A binder for this bacterial IS200-like transposase domain protein faced a mixed chemical problem. The site combined nonpolar side chains on a helix, polar backbone groups along a strand, and charges of both signs around the rim. Burying the nonpolar surface meant also finding partners for any polar groups that lost their water. All structures and binding outcomes described here were computed predictions, not experimental measurements.

Target sequence: MSRPLRLEFPESLHHVSSRGNARQDIFRDDTDRELFVALLGTCVKRFDWTVTAYVLMSNHVHLVIQLTSETLSRGMKWLNGKYAQAFNRRHRRGGHLFQGRPDMRLVTSCSIR

Starting nanobody sequence: QVQLVESGGGLVQAGGSLRLSCTASGRPPGIYVMAWFRQAPGKERDRVSAIKWSGKRTWYHDSVKGRFTISRDNAKNTVYLQMNSLKPEDTAVYYCAADFLFFFAGGPPKEYWGQGTQVTVSS

The two are predicted to dock like this:
Amino acid sequence: MSRPLRLEFPESLHHVSSRGNARQDIFRDDTDRELFVALLGTCVKRFDWTVTAYVLMSNHVHLVIQLTSETLSRGMKWLNGKYAQAFNRRHRRGGHLFQGRPDMRLVTSCSIR
Amino acid sequence: QVQLVESGGGLVQAGGSLRLSCTASGRPPGIYVMAWFRQAPGKERDRVSAIKWSGKRTWYHDSVKGRFTISRDNAKNTVYLQMNSLKPEDTAVYYCAADFLFFFAGGPPKEYWGQGTQVTVSS
């Protein structure tokens, strides 16, 4: 079983992607990835999200999230903001980690599966 | 390691009620969705109900809507299935399942299953 439980909650499914400013790495090691996943888990609890898939690449992230659509922008702003603060603190960096706002698209087919 | 333990199954007359419980034990990082499935003899395992972390977002298979109620107590890591107006076709082994957000806990996202509890509804 390589995917989350099949759930038919009355919610919409969104693909979200964020990438590093100037294609810089946003994950330098597994500690960074673990921190991002921990913050994502906090979002799930706060906004009642269901994460059906995620990919953490060195310089960008993809999420597939089932949610009530009004929580998406607030949740992603919180997640990326908190992660950027922690990343910059841990790596003694300043400046923007992510390039702008995340790309957020409604999923109307199962191409992500 | 996470373990799911079901309880509350048994034999009941048609029209009766049972309450199933599923408790997660061990040191889980978090249980975001918990669900009930059932499998009757010779049939595929089928979805019954599911509940999100908040306890406020739920899902029910059409065959059980209005008769079954799912709920959770996050302080006890326990999910309940109240089954009312039971019918002989509800006879099955009922399984609890949980989905956890695991990236680095040994591979891809993982779901966990209990060993099941038998529910038998006699006519």
């Amino acid at each position: 079983m390589s995917r989350p439980l099949r759930l038919e909650f009355p919610e919409s499914l969104h693909h979200v992607s964020s990438r590093g400013n100037a294609r810089q790495d946003i994950f330098r090691d597994d500690t960074d990835r673990e921190l991002f996943v921990a913050l994502l888990g906090t979002c799930v609890k706060r906004f009642d999200w269901t994460v059906t898939a995620y990919v953490l690449m060195s310089n960008h992230v993809h999420l597939v999230i089932q949610l009530t659509s009004e929580t998406l922008s607030r949740g992603m702003k919180w997640l990326n903001g908190k992660y950027a603060q922690a990343f910059n603190r841990r790596h003694r960096r300043g400046g923007h980690l992510f390039q702008g706002r995340p790309d957020m698209r409604l999923v109307t087919s199962c191409s992500i599966r | 390691q996470v373990q799911l333990v079901e309880s509350g199954g048994g034999l009941v007359q048609a029209g009766g009620s049972l309450r199933l419980s599923c408790t997660a034990s061990g040191r889980p990082p978090g249980i975001y969705v918990m669900a009930w499935f059932r499998q009757a003899p010779g049939k595929e395992r089928d979805r019954v109900s599911a509940i999100k972390w908040s306890g406020k977002r739920t899902w029910y298979h059409d065959s059980v809507k209005g008769r079954f109620t799912i709920s959770r107590d996050n302080a006890k890591n326990t999910v309940y299935l109240q089954m009312n107006s039971l019918k002989p076709e509800d006879t099955a082994v009922y399984y609890c399942a949980a989905d956890f957000l695991f990236f680095f806990a040994g591979g891809p996202p993982k779901e966990y299953w209990g060993q099941g509890t038998q529910v038998t509804v006699s006519s």

Residues were numbered sequentially along each chain, without an antibody numbering scheme. At the start, the binder's CDR3 lay against the target's Val37, Leu40 and Tyr54, CDR1 met the helix around Val44, and CDR2 reached Phe9, Glu11 and Asp48. Each round mutated the reference, meaning the best design up to that point.

## Round 1: position 103

Mutating phenylalanine 103 to leucine gave an estimated affinity lower than that of the reference. The CDR3 ring had packed against the target's Arg33, Val37, Tyr54 and Leu56, while its backbone hydrogen-bonded to Tyr54. The variant could not be placed reliably on the target. Leucine may have been too small to span that patch, and Phe103 stayed.

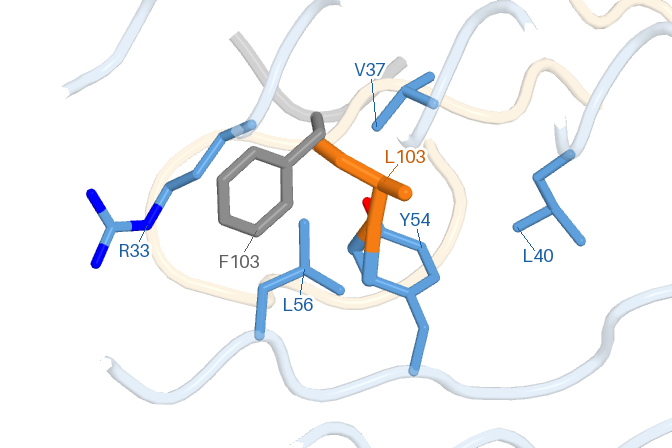
Phenylalanine 103 to leucine, with the old side chain in gray, the new one in orange, and target residues including Arg33, Val37 and Tyr54 in blue. Each close-up shows one of several predicted models, with close polar atoms joined by dashes; the text follows the consensus of the predictions, so the two can differ.

## Round 2: position 32

The tyrosine 32 to lysine form was predicted to grip the target less tightly. In CDR1, the tyrosine had rested on the target's Gly41, Val44 and Lys45, whereas lysine yielded no dependable model of the complex. A positive charge beside Lys45 was plausibly a poor substitute for a ring. The mutation was dropped.

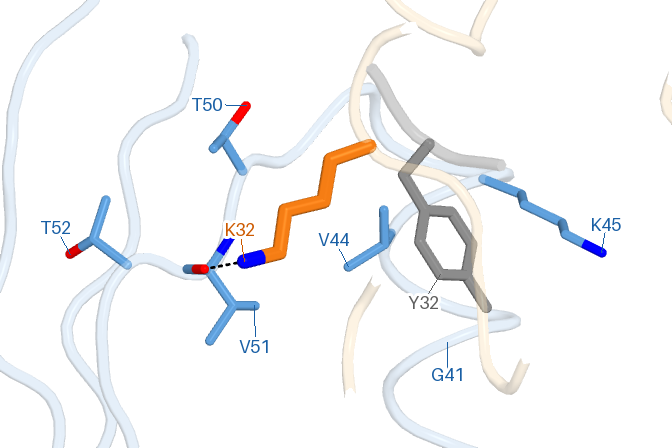
Tyrosine 32 to lysine, near the target's Gly41, Val44 and Lys45.

## Round 3: positions 104 and 109

Phenylalanine 104 to glycine with proline 109 to alanine merited a look, because the pair greatly improved predicted binding. In CDR3, Phe104 had only grazed the target's Glu34, and Pro109 had made no lasting contact. Gly104 now hydrogen-bonded through its backbone to the target's Tyr54. Ala109 packed on Thr52, paired with its backbone, and also bonded to Arg3.

Glycine allows more backbone conformations, and alanine has the amide hydrogen that proline lacks, so the loop may have settled better along the strand. The binder's Tyr32 also left the target's Lys45 to pack on Thr50 and bond to the Val51 backbone. Neither mutation could be credited alone, and both entered the reference.

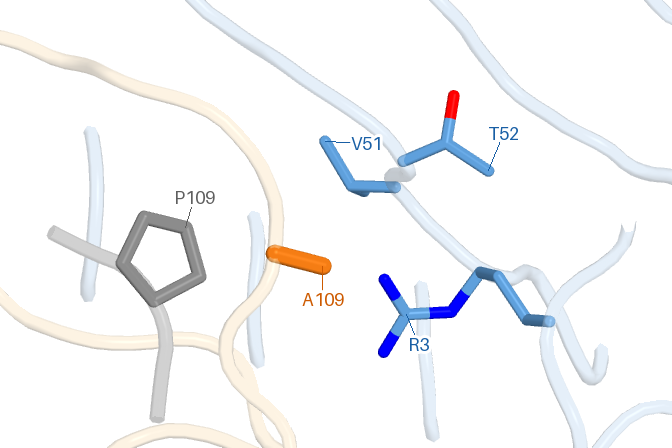
Proline 109 to alanine, near the target's Arg3, Val51 and Thr52.

## Round 4: position 111

The glutamate 111 to tyrosine variant, set against the reference, was a far weaker binder in the model. This CDR3 glutamate had formed a salt bridge with the target's Arg3 and touched Pro4. Tyrosine packed along Arg3, Pro4 and Leu5 and bonded to their stretch of backbone, but the binder's Tyr32 lost its hold on Thr50 and the Val51 backbone. The ring may have gained peripheral contacts at the expense of the overall fit. It was not kept.

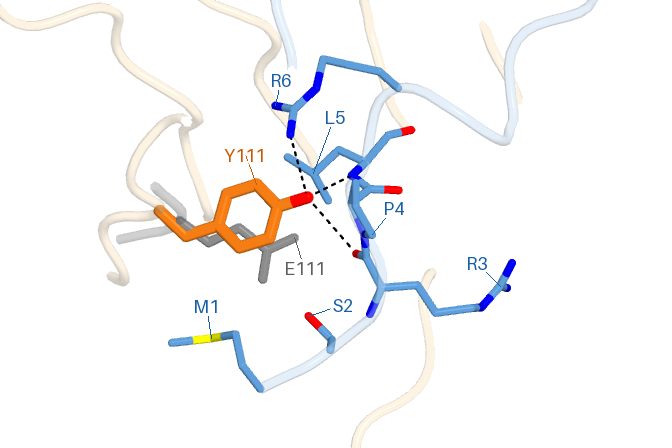
Glutamate 111 to tyrosine, beside the target's Arg3, Pro4 and Leu5.

## Round 5: position 105

Adding alanine 105 to arginine was expected to make binding tighter. The CDR3 alanine had paired backbone to backbone with the target's Leu56. Arginine preserved that bond, packed on Arg33 and formed a salt bridge with Asp30. These additions apparently outweighed the like charge of Arg33 and the loss of CDR2 links to the target's Thr50 and Asp48. Arg105 joined the reference.

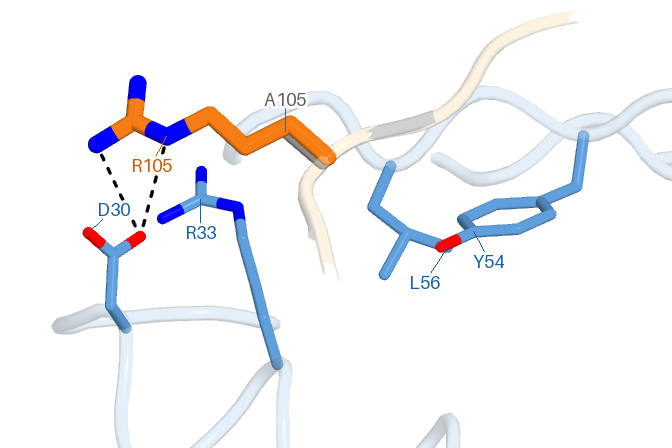
Alanine 105 to arginine, with the target's Asp30, Arg33 and Leu56.

## Round 6: positions 30 and 101

My read on glycine 30 to asparagine with leucine 101 to isoleucine was a large predicted loss in affinity. Position 30 in CDR1 only skimmed the target helix in either form. Leu101 in CDR3 had packed on the target's Val37, Leu40 and Tyr54, while isoleucine met Val51 and Tyr54. Branching nearer the backbone may have cost it the reach to the helix, though the asparagine could have contributed. Both were discarded.

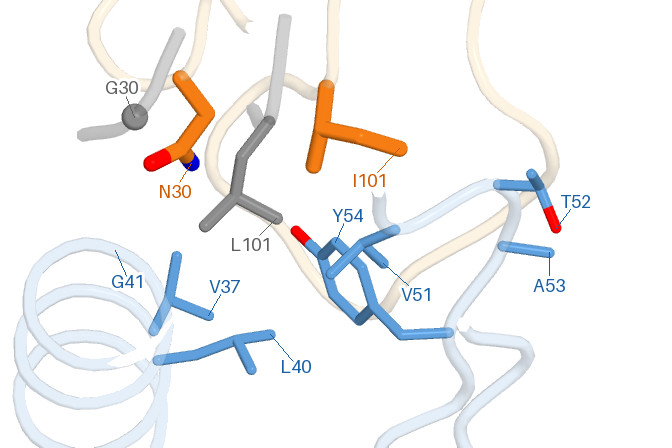
Leucine 101 to isoleucine and glycine 30 to asparagine, with the target's Val37, Leu40, Val51 and Tyr54.

## Round 7: positions 32 and 99

Tyrosine 32 to phenylalanine with aspartate 99 to proline gave an estimated affinity far below that of the reference. Tyr32 had packed on the target's Val44, Thr50 and Val51 and bonded to the Val51 backbone. Phenylalanine lacked that bond and lay on Gly41, Val44 and Lys45. In CDR3, proline traded the aspartate's Arg3 salt bridge and Leu5 contact for packing on Leu7. Either loss of polar contact could have mattered, and the reference stood.

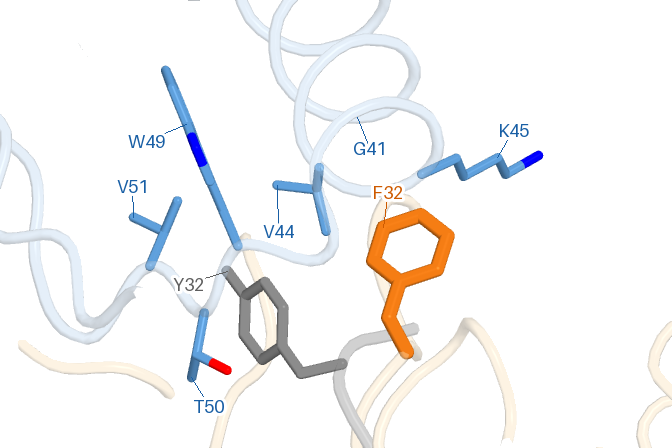
Tyrosine 32 to phenylalanine, among the target's Gly41, Val44, Lys45 and Val51.

## Round 8: position 103

The phenylalanine 103 to isoleucine form was modelled as gripping far less tightly. The ring had by now come to lie on the target's Glu34 and Val37, but isoleucine merely brushed Tyr54. The binder's Tyr32 also slipped off Thr50 and Val51. Together with the leucine result, this suggested that the helix needed a broad side chain as well as a nonpolar one. Phe103 remained.

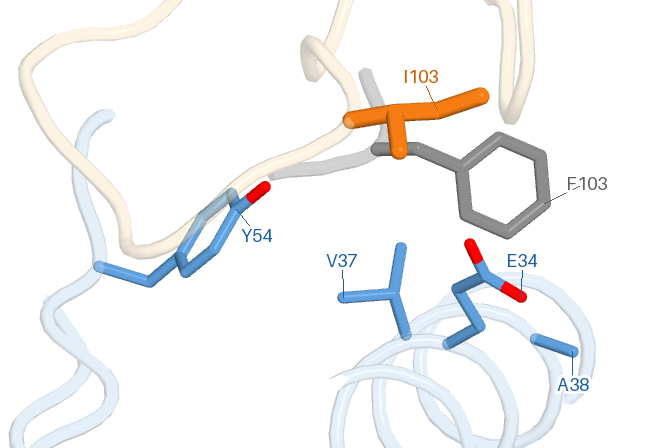
Phenylalanine 103 to isoleucine, near the target's Glu34, Val37 and Tyr54.

## Round 9: positions 32 and 108

Tyrosine 32 to leucine with proline 108 to leucine was informative because it sharply impaired predicted binding. Leu32 retained packing on the target's Thr50 but lost Val44 and Val51, including the hydrogen bond. Position 108 in CDR3 stayed at the fringe of Thr52 and Ala53. The contacts pointed toward position 32, but removing proline could also have loosened the loop. Neither was retained.

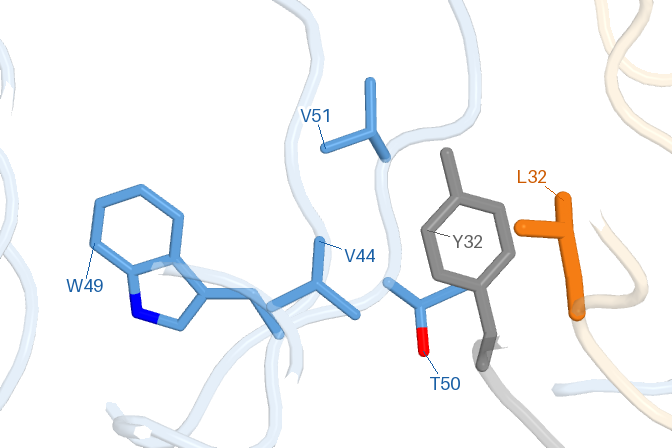
Tyrosine 32 to leucine, with the target's Val44, Thr50 and Val51.

## Round 10: position 111

Compared with the reference, the glutamate 111 to aspartate variant was a stronger predicted binder. Glutamate had been packing on the target's Arg3, Pro4 and Leu5. The shorter aspartate made no persistent contact, and the binder's Asp99 lost its salt bridge with Arg3. The contacts did not explain the gain, although the tyrosine result was also consistent with this spot preferring less bulk. Asp111 was carried forward.

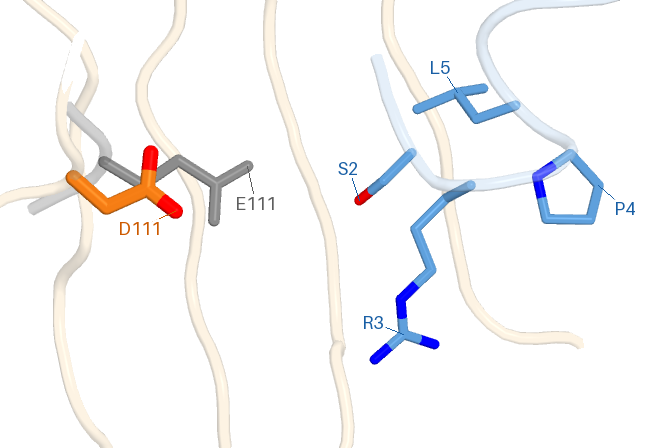
Glutamate 111 to aspartate, beside the target's Arg3, Pro4 and Leu5.

## Round 11: positions 32 and 108

Introducing tyrosine 32 to alanine with proline 108 to serine was expected to make binding much weaker. Alanine lost the tyrosine's contacts with the target's Val44, Thr50 and Val51, while serine, like proline, hardly met Thr52 and Ala53. The binder's Leu101 also left Val37 and Leu40. Removing the ring may have unsettled neighbouring packing, but the serine's share was unknown. The pair was set aside.

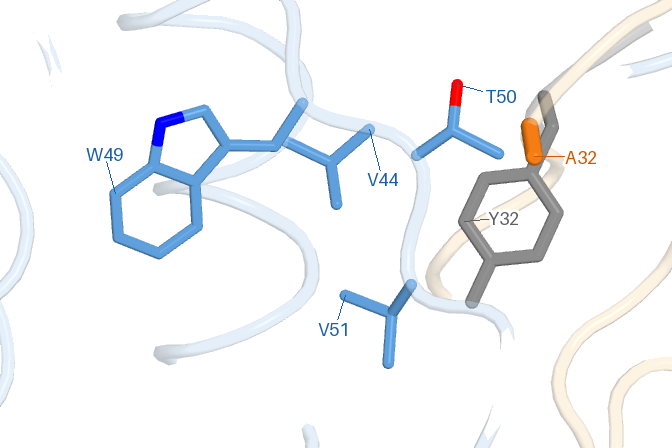
Tyrosine 32 to alanine, facing the target's Val44, Thr50 and Val51.

## Round 12: positions 54 and 102

For serine 54 to aspartate with phenylalanine 102 to leucine, I read the prediction as a large loss in affinity. The binder's Ser54 in CDR2 had hydrogen-bonded to the target's Asp48. Phe102 in CDR3 had packed on the target's Tyr54 and bonded to it through the backbone. No trustworthy binding geometry emerged. Repulsion between aspartates and lost aromatic packing were both plausible causes, and neither mutation was kept.

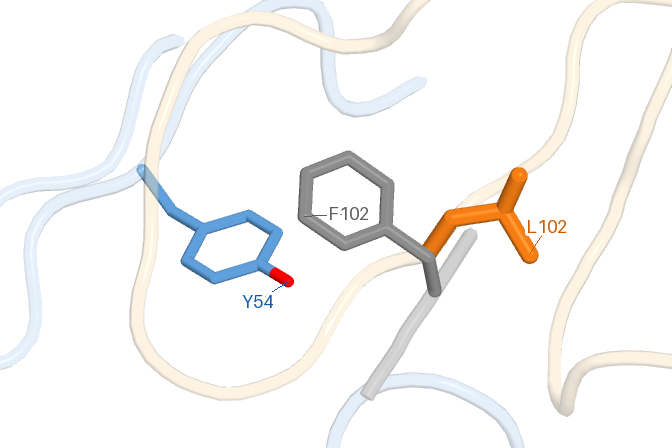
Phenylalanine 102 to leucine, next to the target's Tyr54.

## Round 13: positions 55 and 102

Glycine 55 to serine with phenylalanine 102 to leucine had an estimated affinity far lower than the reference's. Gly55 in CDR2 had made no regular target contact, while Phe102 had lain on Tyr54. The complex again could not be modelled with confidence. Leu102 was the common suspect in this round and the previous one, though it was never tested alone. The reference was unchanged.

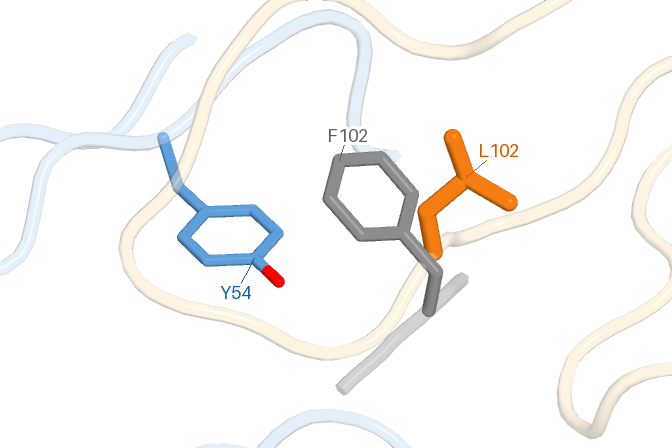
Phenylalanine 102 to leucine in the Ser55 variant, with the target's Tyr54.

## Round 14: position 32

The tyrosine 32 to glutamine form was computed to hold the target less tightly. Glutamine reproduced the packing on the target's Val44, Thr50 and Val51, and even the hydrogen bond to the Val51 backbone. However, the binder's Leu101 lost Val37 and Tyr54, and Phe103 lost Ala38. A flexible amide could apparently reach the same partners without supporting the surrounding interface as the ring did. Tyr32 stayed.

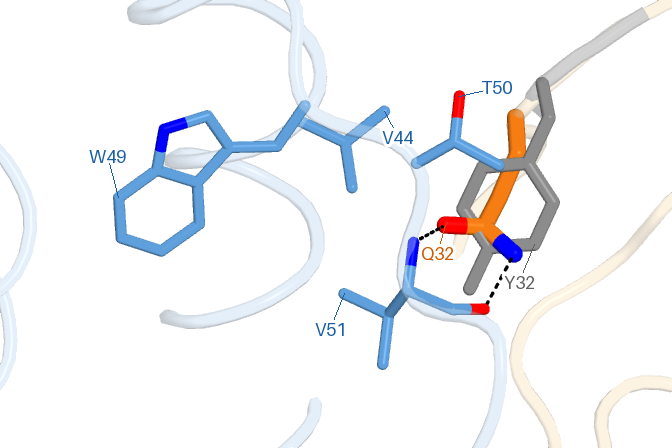
Tyrosine 32 to glutamine, against the target's Val44, Thr50 and Val51.

## Round 15: positions 101 and 105

Leucine 101 to glycine with arginine 105 to leucine was notable for severely impairing predicted binding. It removed the side chain that had packed on the target's Val37, Leu40 and Tyr54, along with the charge that had paired with Asp30. The variant had no reliable placement, so the effects could not be separated. Both mutations were rejected.

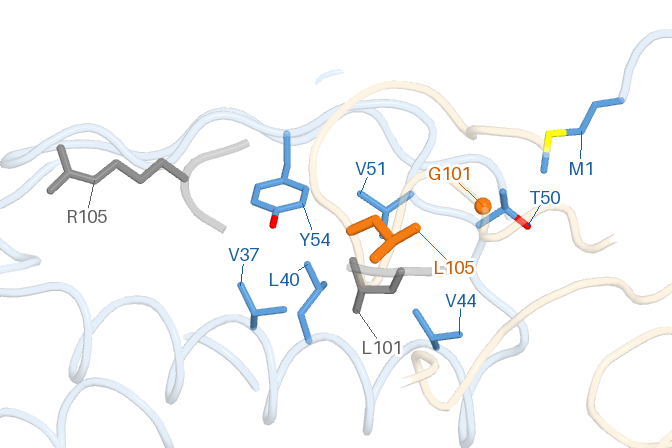
Leucine 101 to glycine and arginine 105 to leucine, laid onto the earlier design's pose, with the target's Val37, Leu40 and Tyr54.

## Round 16: position 106

Set against the reference, the glycine 106 to serine variant was a much weaker modelled binder. The CDR3 glycine had sat lightly by the target's Tyr54 and Val55. Serine packed on Val55, but the binder's Ala109 lost its backbone pairing with Thr52, and Phe103 left Glu34. Even a small side chain may have pushed the loop out of alignment. Gly106 was retained.

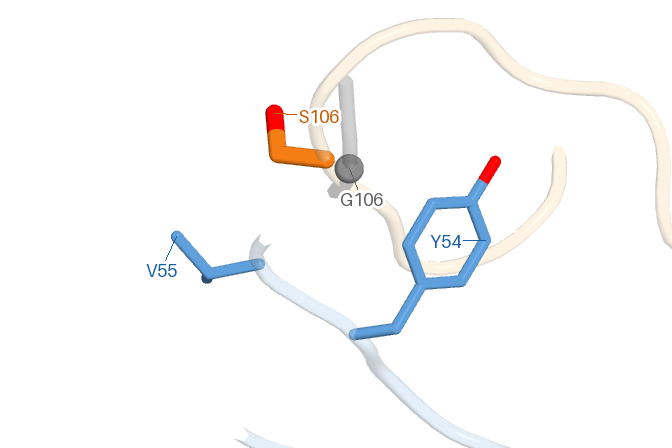
Glycine 106 to serine, beside the target's Tyr54 and Val55.

## Round 17: position 108

Adding proline 108 to glutamate was expected to weaken binding greatly. Both residues made only glancing contact with the target's Thr52 and Ala53, yet the binder's Pro29 lost Val37, and Tyr32 lost Thr50 and the Val51 hydrogen bond. Proline probably served by shaping CDR3, so its removal might also have contributed in rounds 9 and 11. It stayed in place.

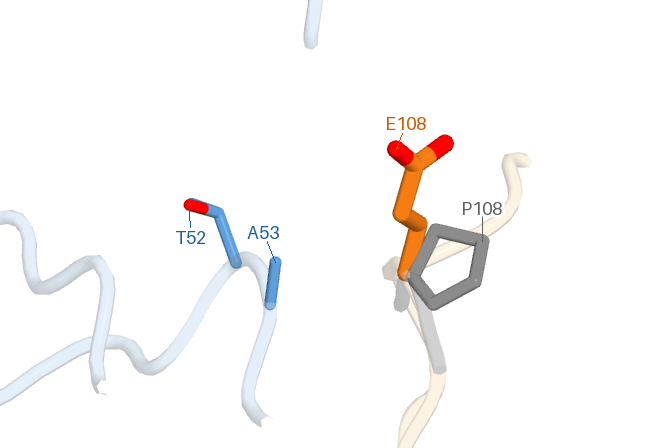
Proline 108 to glutamate, near the target's Thr52 and Ala53.

## Round 18: position 57

My read on arginine 57 to tryptophan was a steep fall in predicted affinity. The CDR2 arginine had packed on the target's Phe9, and tryptophan produced no convincing complex. A rigid, bulky ring may have fitted poorly where a flexible chain had lain, but there were no new contacts to confirm this. Arg57 was kept.

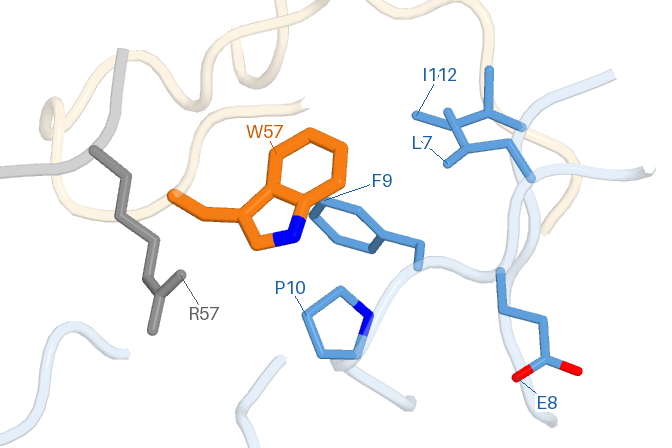
Arginine 57 to tryptophan, with the target's Glu8, Phe9 and Pro10.

## What the predictions favored

The best design came from round 10 and combined Gly104, Arg105, Ala109 and Asp111. It was predicted to bind far better than the start, with a confidently modelled interface.

Final nanobody sequence: QVQLVESGGGLVQAGGSLRLSCTASGRPPGIYVMAWFRQAPGKERDRVSAIKWSGKRTWYHDSVKGRFTISRDNAKNTVYLQMNSLKPEDTAVYYCAADFLFFGRGGPAKDYWGQGTQVTVSS

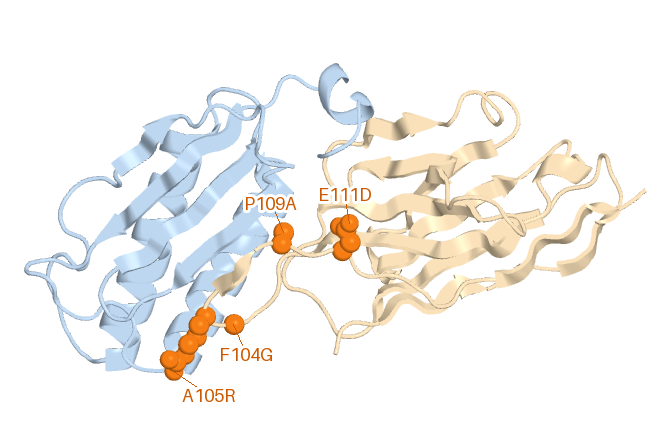
The whole final complex, with the target in pale blue, the binder in pale orange, and side chains that differ from the start as orange spheres.

The predictions favored a CDR3 whose backbone bonded along the target's Thr52, Tyr54 and Leu56. Gly104 with Ala109 suited that arrangement, apparently supported by Gly106 and Pro108. For packing, they favored Phe103 on the helix at Val37 and, on evidence from paired mutations only, Leu101 between helix and strand and Phe102 on Tyr54. In CDR1, tyrosine at 32 offered both a ring and a hydrogen bond to the target's Val51.

Around the rim, the models preferred arginine at 105 facing the target's Asp30, and a short aspartate at 111. CDR2 kept Lys52 paired with Glu11, Ser54 bonded to Asp48, and Arg57 on Phe9. The changes to avoid were aliphatic replacements for Phe103, substitutes for Tyr32, large rings at 57 or 111, and alterations at 106 or 108 that gained little or nothing locally while disturbing the rest of the interface.